The starting design is an antibody Fv set against a MoaD/ThiS family protein from the TACK group of archaea.

Target sequence, possibly one domain of the protein: MICVDVRIIGLRRVSEKELYKICVESYNTVSDVIKIIESKLGYRFNLDEIMIVCNDKQVYVEETLPSSCENLVIFPLALGG

Starting design: VH: EVKLVESEGGLVQPGSSMKFSCTASGFTIKYDAMAWVRQVPGKGLEWVANINNKGDSTDYLDSLKSRFIISRDNAKNILYLQMSSLKSEDTATYYCARTLGGIGFSYWGQGTTLTVSS VL: DIVMTQSQKFMSTSVGDRVSVTCKASQNIDFYVAWYQQKPGQSPKALIYSASYRASGVPDRFTGSGSGTDFTLTINNVQSEDLAYFCQQVGKKSSTFGGGTKLEIK

Modelled complex:
């Protein structure tokens, strides 16, 4: 079982200081963690509009959650203009 | 340990070409957007180019896009900057960087110095 | 073509002081600002993303604030070395750095 602290940046409904502790199995993906967060928030992310970062490194939803990932941050991407 | 190491710089004459490589160790770059940034001695930083993780989307500082080409070889874990028609104003320390595209540059290489002088 | 202006190029301070480094964008960029520290002879290191999120391993004496056009990096307990601080507007396709602010420690 791998536990990760999740923080969401720039979402008006969520404090940037709020941490969500999510624990999953070692075979679970980043997508599985995102789905749990979406359920807790009652909100669906547009994956084209966010970046998911694990310890200052971008991760993708199809990846298995790295066992070294202690902090996962969801950042909003800048609009293209 | 995560490292980004740029290839050796040098002194070249105006009009020359040069290619920098940036070798990553301690992580694989194939999942990351990458960038080049340069710094003129005693001055600020100037963004040069971005490349996405796959290498099929690039962006350049407008003044450089006709002369500079960013590319990557994910199998070798190397980022490149091909520079042509070099001018004295291209004299700078060049850094490769791992980016969180749209967020910031999370890790910077040690830098390599290019001097363009006649 | 967003310009990031750091109006103070040099700031005098002492070890232990609290200083604020400011950065002004030429147009509204929401919170898409990063901050970097550069020590003499070294490459830049990330301090702050998205105006206020502290990068991994950065001590809490560094605080970012602001939105829109006005951004501040606050440094508590200034350390005993010459340091430069740069802001960055980070866009999807391009990026612009401020001119930098160098602390002169007395």
């Amino acid at each position: 079982m791998i536990c990760v602290d999740v923080r969401i940046i720039g979402l008006r409904r969520v404090s940037e200081k709020e941490l969500y502790k999510i624990c999953v199995e070692s075979y679970n993906t980043v997508s599985d963690v995102i789905k749990i967060i979406e359920s807790k928030l009652g909100y669906r992310f547009n994956l084209d509009e966010i970046m998911i970062v694990c310890n200052d490194k971008q991760v993708y939803v199809e990846e298995t959650l790295p066992s070294s990932c202690e902090n996962l941050v969801i950042f909003p991407l800048a609009l293209g203009g | 340990e995560v490292k980004l190491v740029e290839s050796e710089g040098g002194l070249v004459q105006p009009g020359s070409s040069m290619k920098f490589s940036c070798t990553a160790s301690g992580f694989t770059i194939k999942y990351d957007a990458m960038a080049w940034v340069r710094q003129v001695p005693g001055k600020g930083l100037e963004w040069v180019a971005n490349i996405n993780n796959k290498g099929d989307s690039t962006d350049y500082l407008d003044s450089l896009k006709s002369r500079f080409i960013i590319s990557r070889d994910n199998a070798k874990n190397i980022l490149y900057l091909q520079m042509s028609s070099l001018k004295s104003e291209d004299t700078a320390t060049y850094y490769c960087a791992r980016t969180l595209g749209g967020i910031g540059f999370s890790y910077w290489g040690q830098g390599t110095t290019l001097t363009v002088s006649s | 073509d967003i310009v990031m202006t750091q109006s103070q190029k040099f700031m005098s301070t002492s070890v232990g002081d609290r200083v604020s480094v400011t950065c002004k964008a030429s147009q509204n960029i929401d919170f898409y600002v990063a901050w970097y520290q550069q020590k003499p002879g070294q490459s830049p290191k990330a301090l702050i993303y998205s105006a206020s999120y502290r990068a991994s391993g950065v001590p809490d004496r560094f605080t970012g604030s602001g939105s829109g056009t006005d951004f501040t990096l606050t440094i508590n307990n200034v350390q005993s070395e010459d340091l430069a601080y740069f802001c960055q507007q980070v866009g999807k396709k391009s990026s612009t750095f401020g001119g930098g602010t160098k602390l002169e420690i007395k």

The structures and binding effects described here are computed, so take them as plausible estimates and not as measurements. Numbering is sequential along each chain, with no antibody scheme.

The heavy chain sits over the target's stretch from Met51 to Tyr60. Heavy-chain Leu100 lies in the middle, while heavy-chain Phe27, Asp32 and Arg98 gather around target Lys57. The light chain mainly covers target Ile9, Phe75 and the tail that follows, using several aromatic side chains. Each step is compared with the parent sequence, the best design up to that point.

## Step 1: heavy-chain R98Y + G101K

Heavy-chain Arg98 lies against target Lys57 and hydrogen-bonds to the backbone of target Asp56. Heavy-chain Gly101 only grazes target Met51 and Leu77.

The modelled interaction gets stronger, and both changes enter the parent sequence. The tyrosine stays against Lys57 and bonds to the backbone of target Gln58, while the new lysine makes little contact. Heavy-chain Asp32 and Tyr107 gain hydrogen bonds to target Tyr60 and the Asn55 backbone, respectively. Removing a positive charge beside Lys57 plausibly helps, though the two changes are not separated.

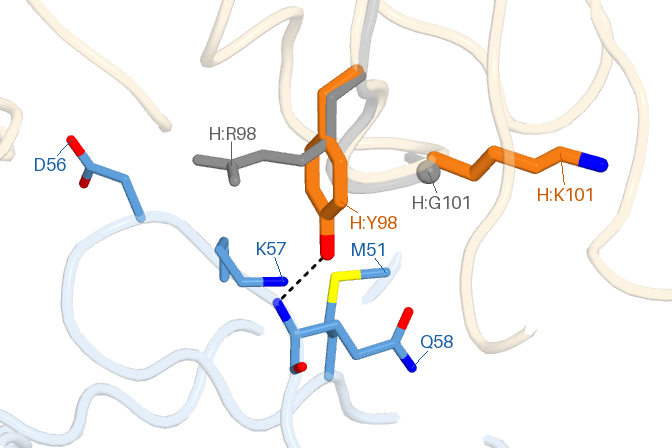
Heavy-chain R98Y + G101K, with old side chains in gray, new ones in orange, and target Met51, Asp56, Lys57 and Gln58 in blue. In every panel, a dashed line is a polar contact in that particular model; only those that persist from model to model count as bonds in the text.

## Step 2: heavy-chain Y98Q + L100K

Heavy-chain Tyr98 contacts target Lys57 and Gln58, and heavy-chain Leu100 nestles among target Met51, Val53 and residues 56 to 58.

This pair makes the modelled interaction much weaker, leaving no reliable pose. Putting a charge against Met51 and Val53 is probably costly, and losing the ring may add to that.

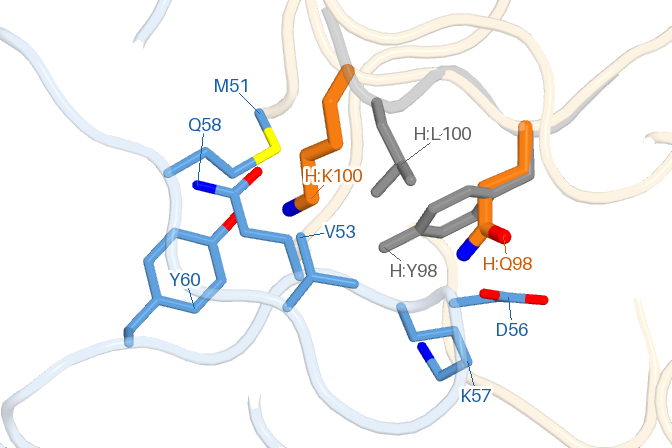
Heavy-chain Y98Q + L100K laid onto the parent's pose, near target Met51, Val53, Lys57 and Gln58.

## Step 3: light-chain Y53A + G91S

Light-chain Tyr53 spreads across target Arg7, Ile9, Val73 and Phe75. Light-chain Gly91 has no lasting contact.

The result is a stronger modelled interaction, and both changes are kept. The alanine still touches Ile9 and Phe75, the serine brushes target Gly81, and light-chain Tyr49 and Ser56 gain contacts with target Asp56 and Asn55, respectively. A smaller residue at 53 may let the light chain settle better, although the serine could also contribute.

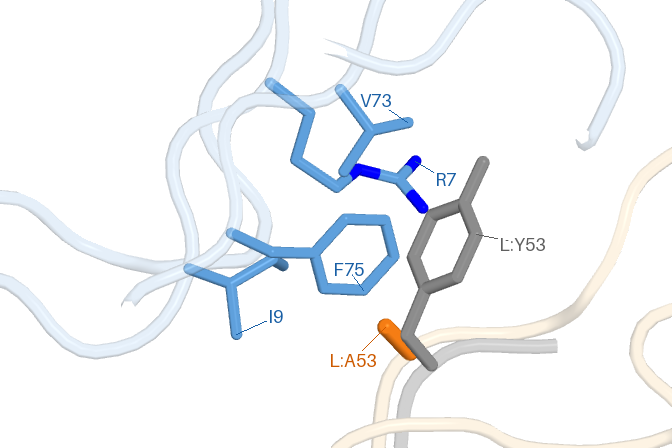
Light-chain Y53A beside target Arg7, Ile9, Val73 and Phe75.

## Step 4: heavy-chain T28S + light-chain Y32F

Heavy-chain Thr28 makes no consistent contact. Light-chain Tyr32 rests on target Leu77 and Ala78 and hydrogen-bonds to the Leu77 backbone.

The modelled interaction is essentially unchanged, so the parent sequence stays. Phenylalanine keeps the packing without the hydrogen bond, which suggests the hydroxyl is dispensable.

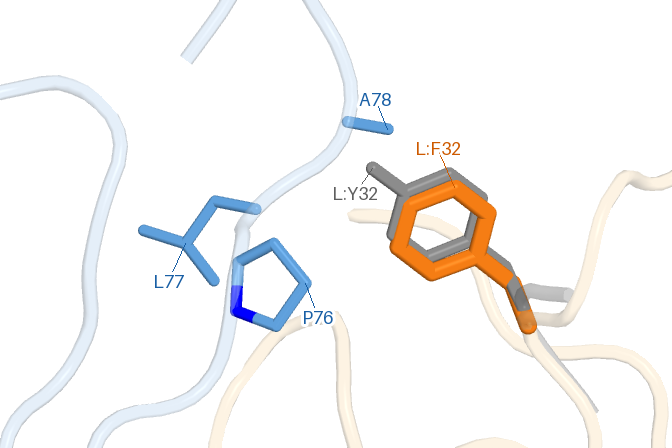
Light-chain Y32F beside target Pro76, Leu77 and Ala78.

## Step 5: heavy-chain D32E + S106N

Heavy-chain Asp32 forms a salt bridge with target Lys57 and a hydrogen bond with target Tyr60. Heavy-chain Ser106 bonds to the backbone of target Asp56.

The modelled interaction becomes far weaker, and the binder cannot be placed with confidence. Both changes keep the polar character but add length, so these hydrogen bonds may depend on a short reach.

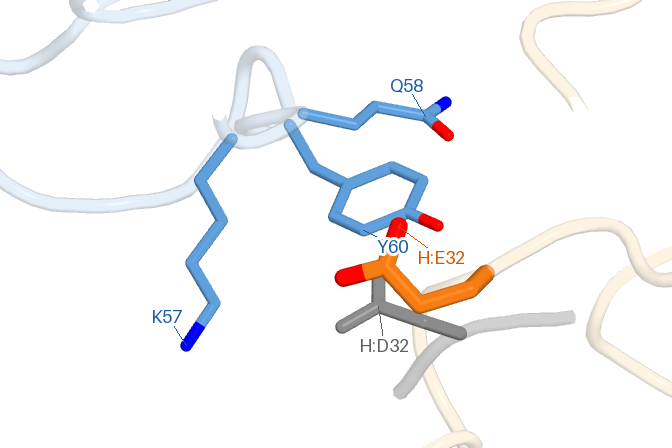
Heavy-chain D32E near target Lys57, Gln58 and Tyr60.

## Step 6: heavy-chain Y31N + Y98R

Heavy-chain Tyr31 bonds through its backbone to target Tyr60. Heavy-chain Tyr98, which lies on target Lys57 and bonds to the Gln58 backbone, returns to arginine.

A much weaker modelled interaction follows. The asparagine preserves the backbone bond, but the arginine, while regaining the target's Asp56 backbone, brings its positive charge close to Lys57. Heavy-chain Phe27 comes off Lys57, and the bonds to target Tyr60 and Asn55 gained in step 1 disappear. Charge repulsion is a likely contributor.

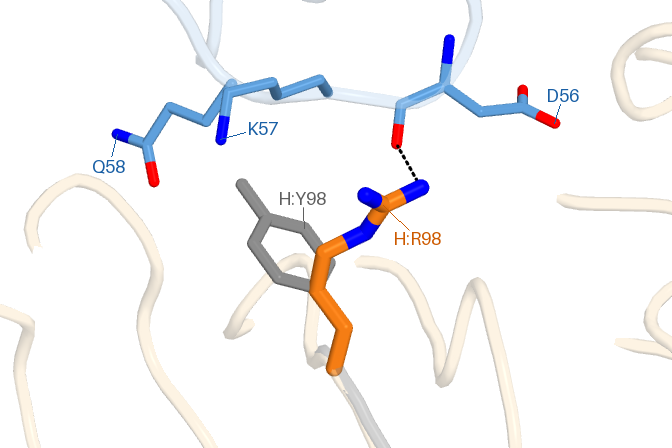
Heavy-chain Y98R near target Asp56, Lys57 and Gln58.

## Step 7: light-chain Y32V + A55V

Light-chain Tyr32 covers target Leu77 and Ala78, while light-chain Ala55 just reaches target Asp56.

With two valines, the modelled interaction is far weaker and no dependable pose emerges. Valine may be too short to replace the ring at 32, too bulky at 55, or both.

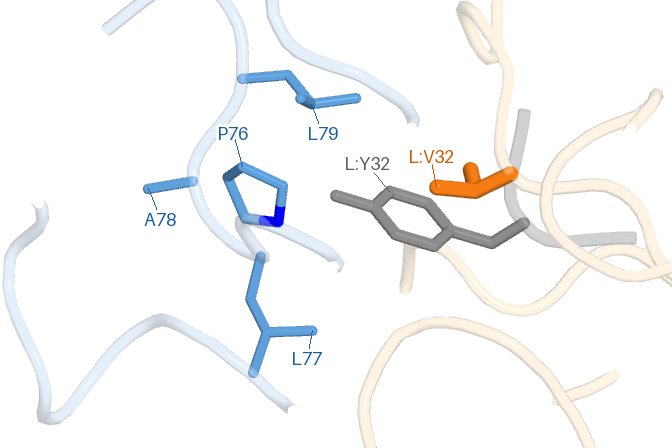
Light-chain Y32V beside target Pro76, Leu77, Ala78 and Leu79.

## Step 8: light-chain Y32M + A53Y

Light-chain Tyr32, on target Leu77 and Ala78, becomes methionine. Light-chain Ala53, on target Ile9 and Phe75, reverts to tyrosine.

The modelled interaction weakens. Methionine keeps the packing but not the hydrogen bond, and the restored tyrosine regains target Arg7 and Val73. Meanwhile light-chain Tyr49 loses its bond to target Asp56, and light-chain Ser56 leaves target Asn55 while gaining a bond to Asp56. This partly reverses step 3, hinting that bulk at 53 costs contacts elsewhere, though the lost ring at 32 may matter too.

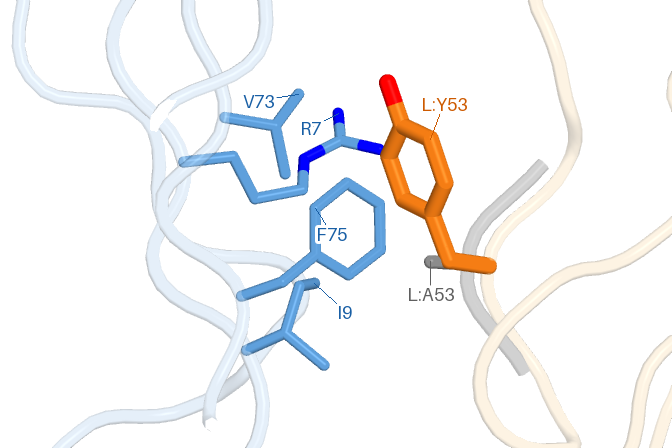
Light-chain A53Y beside target Arg7, Ile9, Val73 and Phe75.

## Step 9: heavy-chain Y98R + light-chain Y32F

Both tyrosines bond to the target's backbone, heavy-chain Tyr98 at Gln58 and light-chain Tyr32 at Leu77.

Here the modelled interaction gets much weaker, with no trustworthy pose. Since light-chain Y32F is tolerated in step 4, suspicion falls on the arginine beside target Lys57, in agreement with step 6.

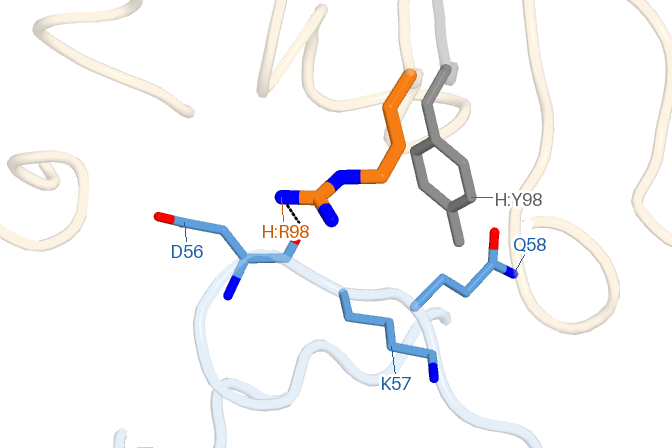
Heavy-chain Y98R with target Asp56, Lys57 and Gln58.

## Step 10: heavy-chain D32W + Y98H

Heavy-chain Asp32 and Tyr98 both engage target Lys57, one by charge and the other by packing.

Replacing them weakens the modelled interaction sharply and leaves the placement uncertain. Tryptophan removes the acid and probably crowds the site, while histidine may not reach the backbone of target Gln58.

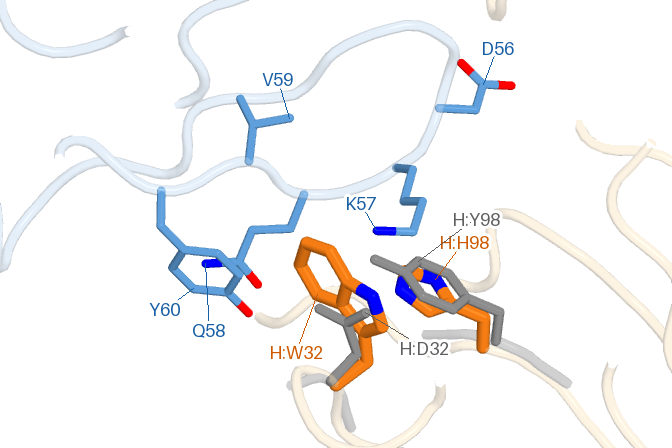
Heavy-chain D32W + Y98H laid onto the parent's pose, with target Asp56 through Tyr60.

## Step 11: heavy-chain D32Y + I103V

Heavy-chain Asp32 links target Lys57 and Tyr60, and heavy-chain Ile103 leans on target Phe75.

The modelled interaction is again far weaker, without a settled pose. A ring may fit poorly in the aspartate's place, but shortening the isoleucine could also loosen its packing.

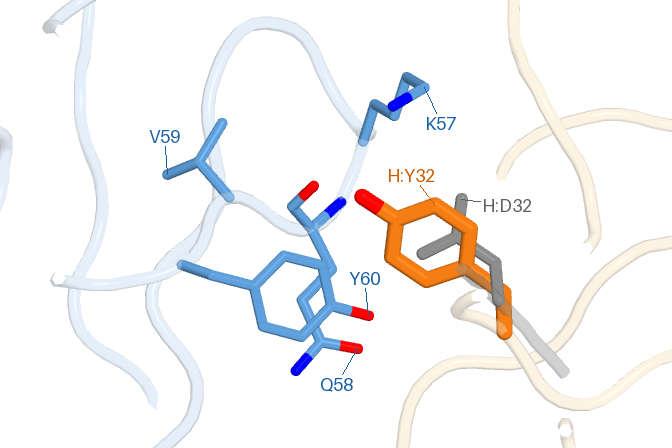
Heavy-chain D32Y laid onto the parent's pose, with target Lys57 through Tyr60.

## Step 12: heavy-chain L100S + Y107R

Heavy-chain Leu100 covers the patch around target Met51 and Val53. Heavy-chain Tyr107 lies against target Asp56 and bonds to the Asn55 backbone.

The variant has a much weaker modelled interaction and no reliable geometry. Serine probably leaves the hydrophobic patch unfilled, and arginine adds positive charge near the loop carrying target Lys57.

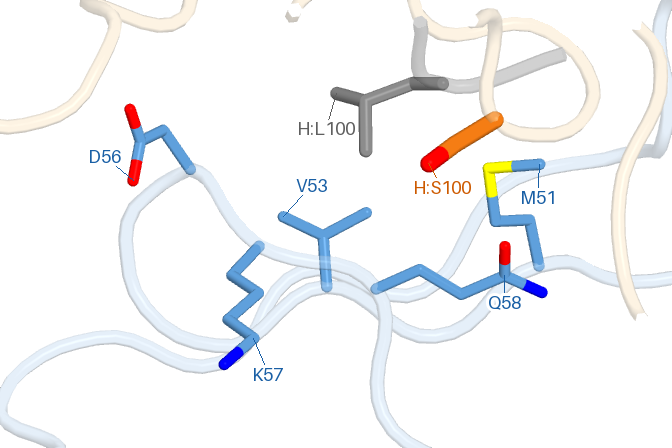
Heavy-chain L100S among target Met51, Val53, Asp56, Lys57 and Gln58.

## Step 13: light-chain F31I + Y32F

Light-chain Phe31 sits on target Pro76, and its neighbour Tyr32 sits on target Leu77 and Ala78.

The modelled interaction strengthens, and this becomes the parent sequence. The isoleucine only skims target Ile9, Gly10 and Pro76. The new phenylalanine gives up the hydrogen bond but spans Pro76, Leu77 and Ala78. Because Y32F brings no gain in step 4, the pairing may matter, with less bulk at 31 perhaps letting the adjacent ring reach Pro76.

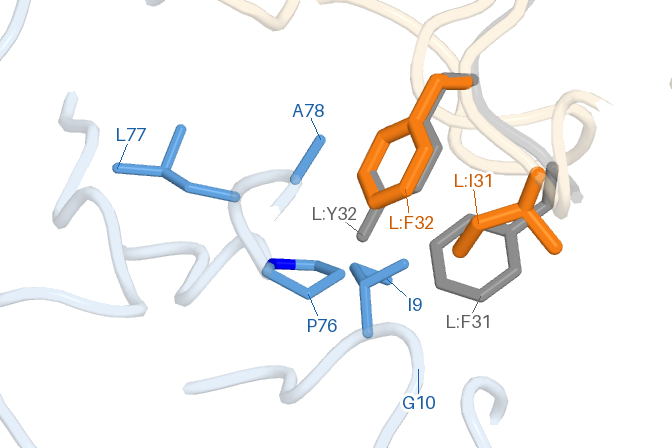
Light-chain F31I + Y32F beside target Ile9, Gly10, Pro76, Leu77 and Ala78.

## Step 14: heavy-chain Y31I + light-chain S94T

Heavy-chain Tyr31 makes its backbone bond to target Tyr60, while light-chain Ser94 has no persistent contact.

The modelled interaction comes out weaker. Neither new residue holds a contact, so that bond is lost. A beta-branched isoleucine may shift the loop's backbone, though the threonine cannot be excluded.

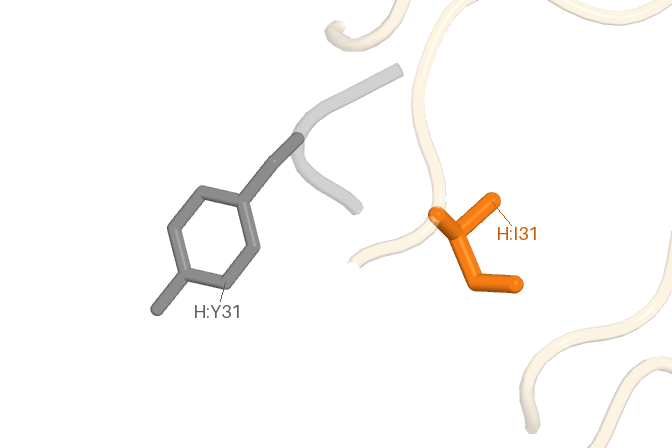
Heavy-chain Y31I, with the parent laid onto the new pose and no target residue near enough to draw.

## Step 15: heavy-chain Y31I + D32P

In the current parent sequence, heavy-chain Tyr31 and Asp32 both hydrogen-bond to target Tyr60.

Changing both makes the modelled interaction far weaker, and no pose is convincing. Proline removes the carboxylate and constrains the backbone, probably compounding any disturbance from the isoleucine.

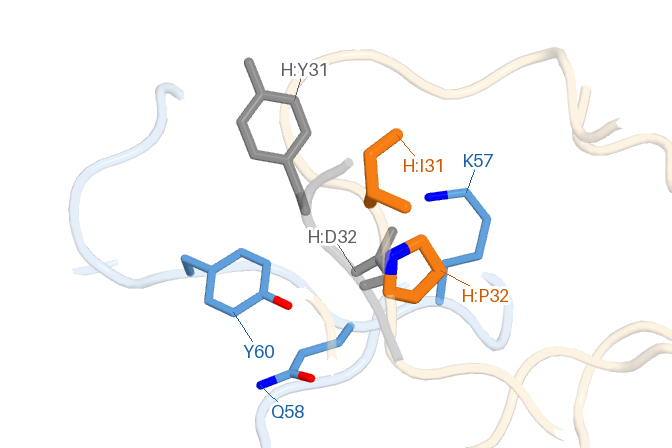
Heavy-chain Y31I + D32P laid onto the parent's pose, near target Lys57, Gln58 and Tyr60.

## The resulting design

The best design comes from step 13 and carries heavy-chain R98Y + G101K and light-chain F31I + Y32F + Y53A + G91S. Its modelled interaction is much stronger than the starting design's, and its interface is confidently predicted.

Final design: VH: EVKLVESEGGLVQPGSSMKFSCTASGFTIKYDAMAWVRQVPGKGLEWVANINNKGDSTDYLDSLKSRFIISRDNAKNILYLQMSSLKSEDTATYYCAYTLKGIGFSYWGQGTTLTVSS VL: DIVMTQSQKFMSTSVGDRVSVTCKASQNIDIFVAWYQQKPGQSPKALIYSASARASGVPDRFTGSGSGTDFTLTINNVQSEDLAYFCQQVSKKSSTFGGGTKLEIK

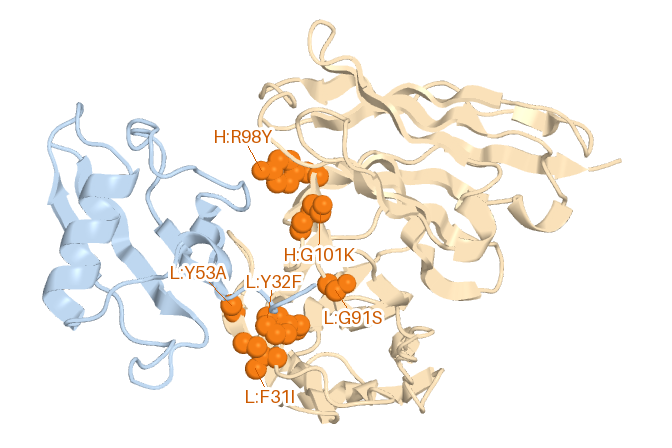
The final complex, with the target in pale blue, the binder in pale orange and side chains that differ from the start as orange spheres.

## What this target wants

Around the target's Asn55 to Tyr60, the predictions favor an uncharged tyrosine at heavy-chain 98 against target Lys57, and a hydrophobic leucine at heavy-chain 100 over target Met51 and Val53. They also favor keeping the surrounding hydrogen bonds, made by the short heavy-chain Asp32 and Ser106, heavy-chain Tyr107 and the backbone of heavy-chain Tyr31.

Along target Ile9 and Phe75 to Ala78, they favor compact nonpolar packing: a ring at light-chain 32 beside isoleucine at 31, alanine at light-chain 53, and heavy-chain Ile103. Light-chain Ser91 adds a bond to the backbone of target Gly81.

The predictions disfavor arginine at heavy-chain 98, polar or charged residues at heavy-chain 100, and larger residues or proline at heavy-chain 32. Because every step pairs two changes, these single-position preferences remain inferences.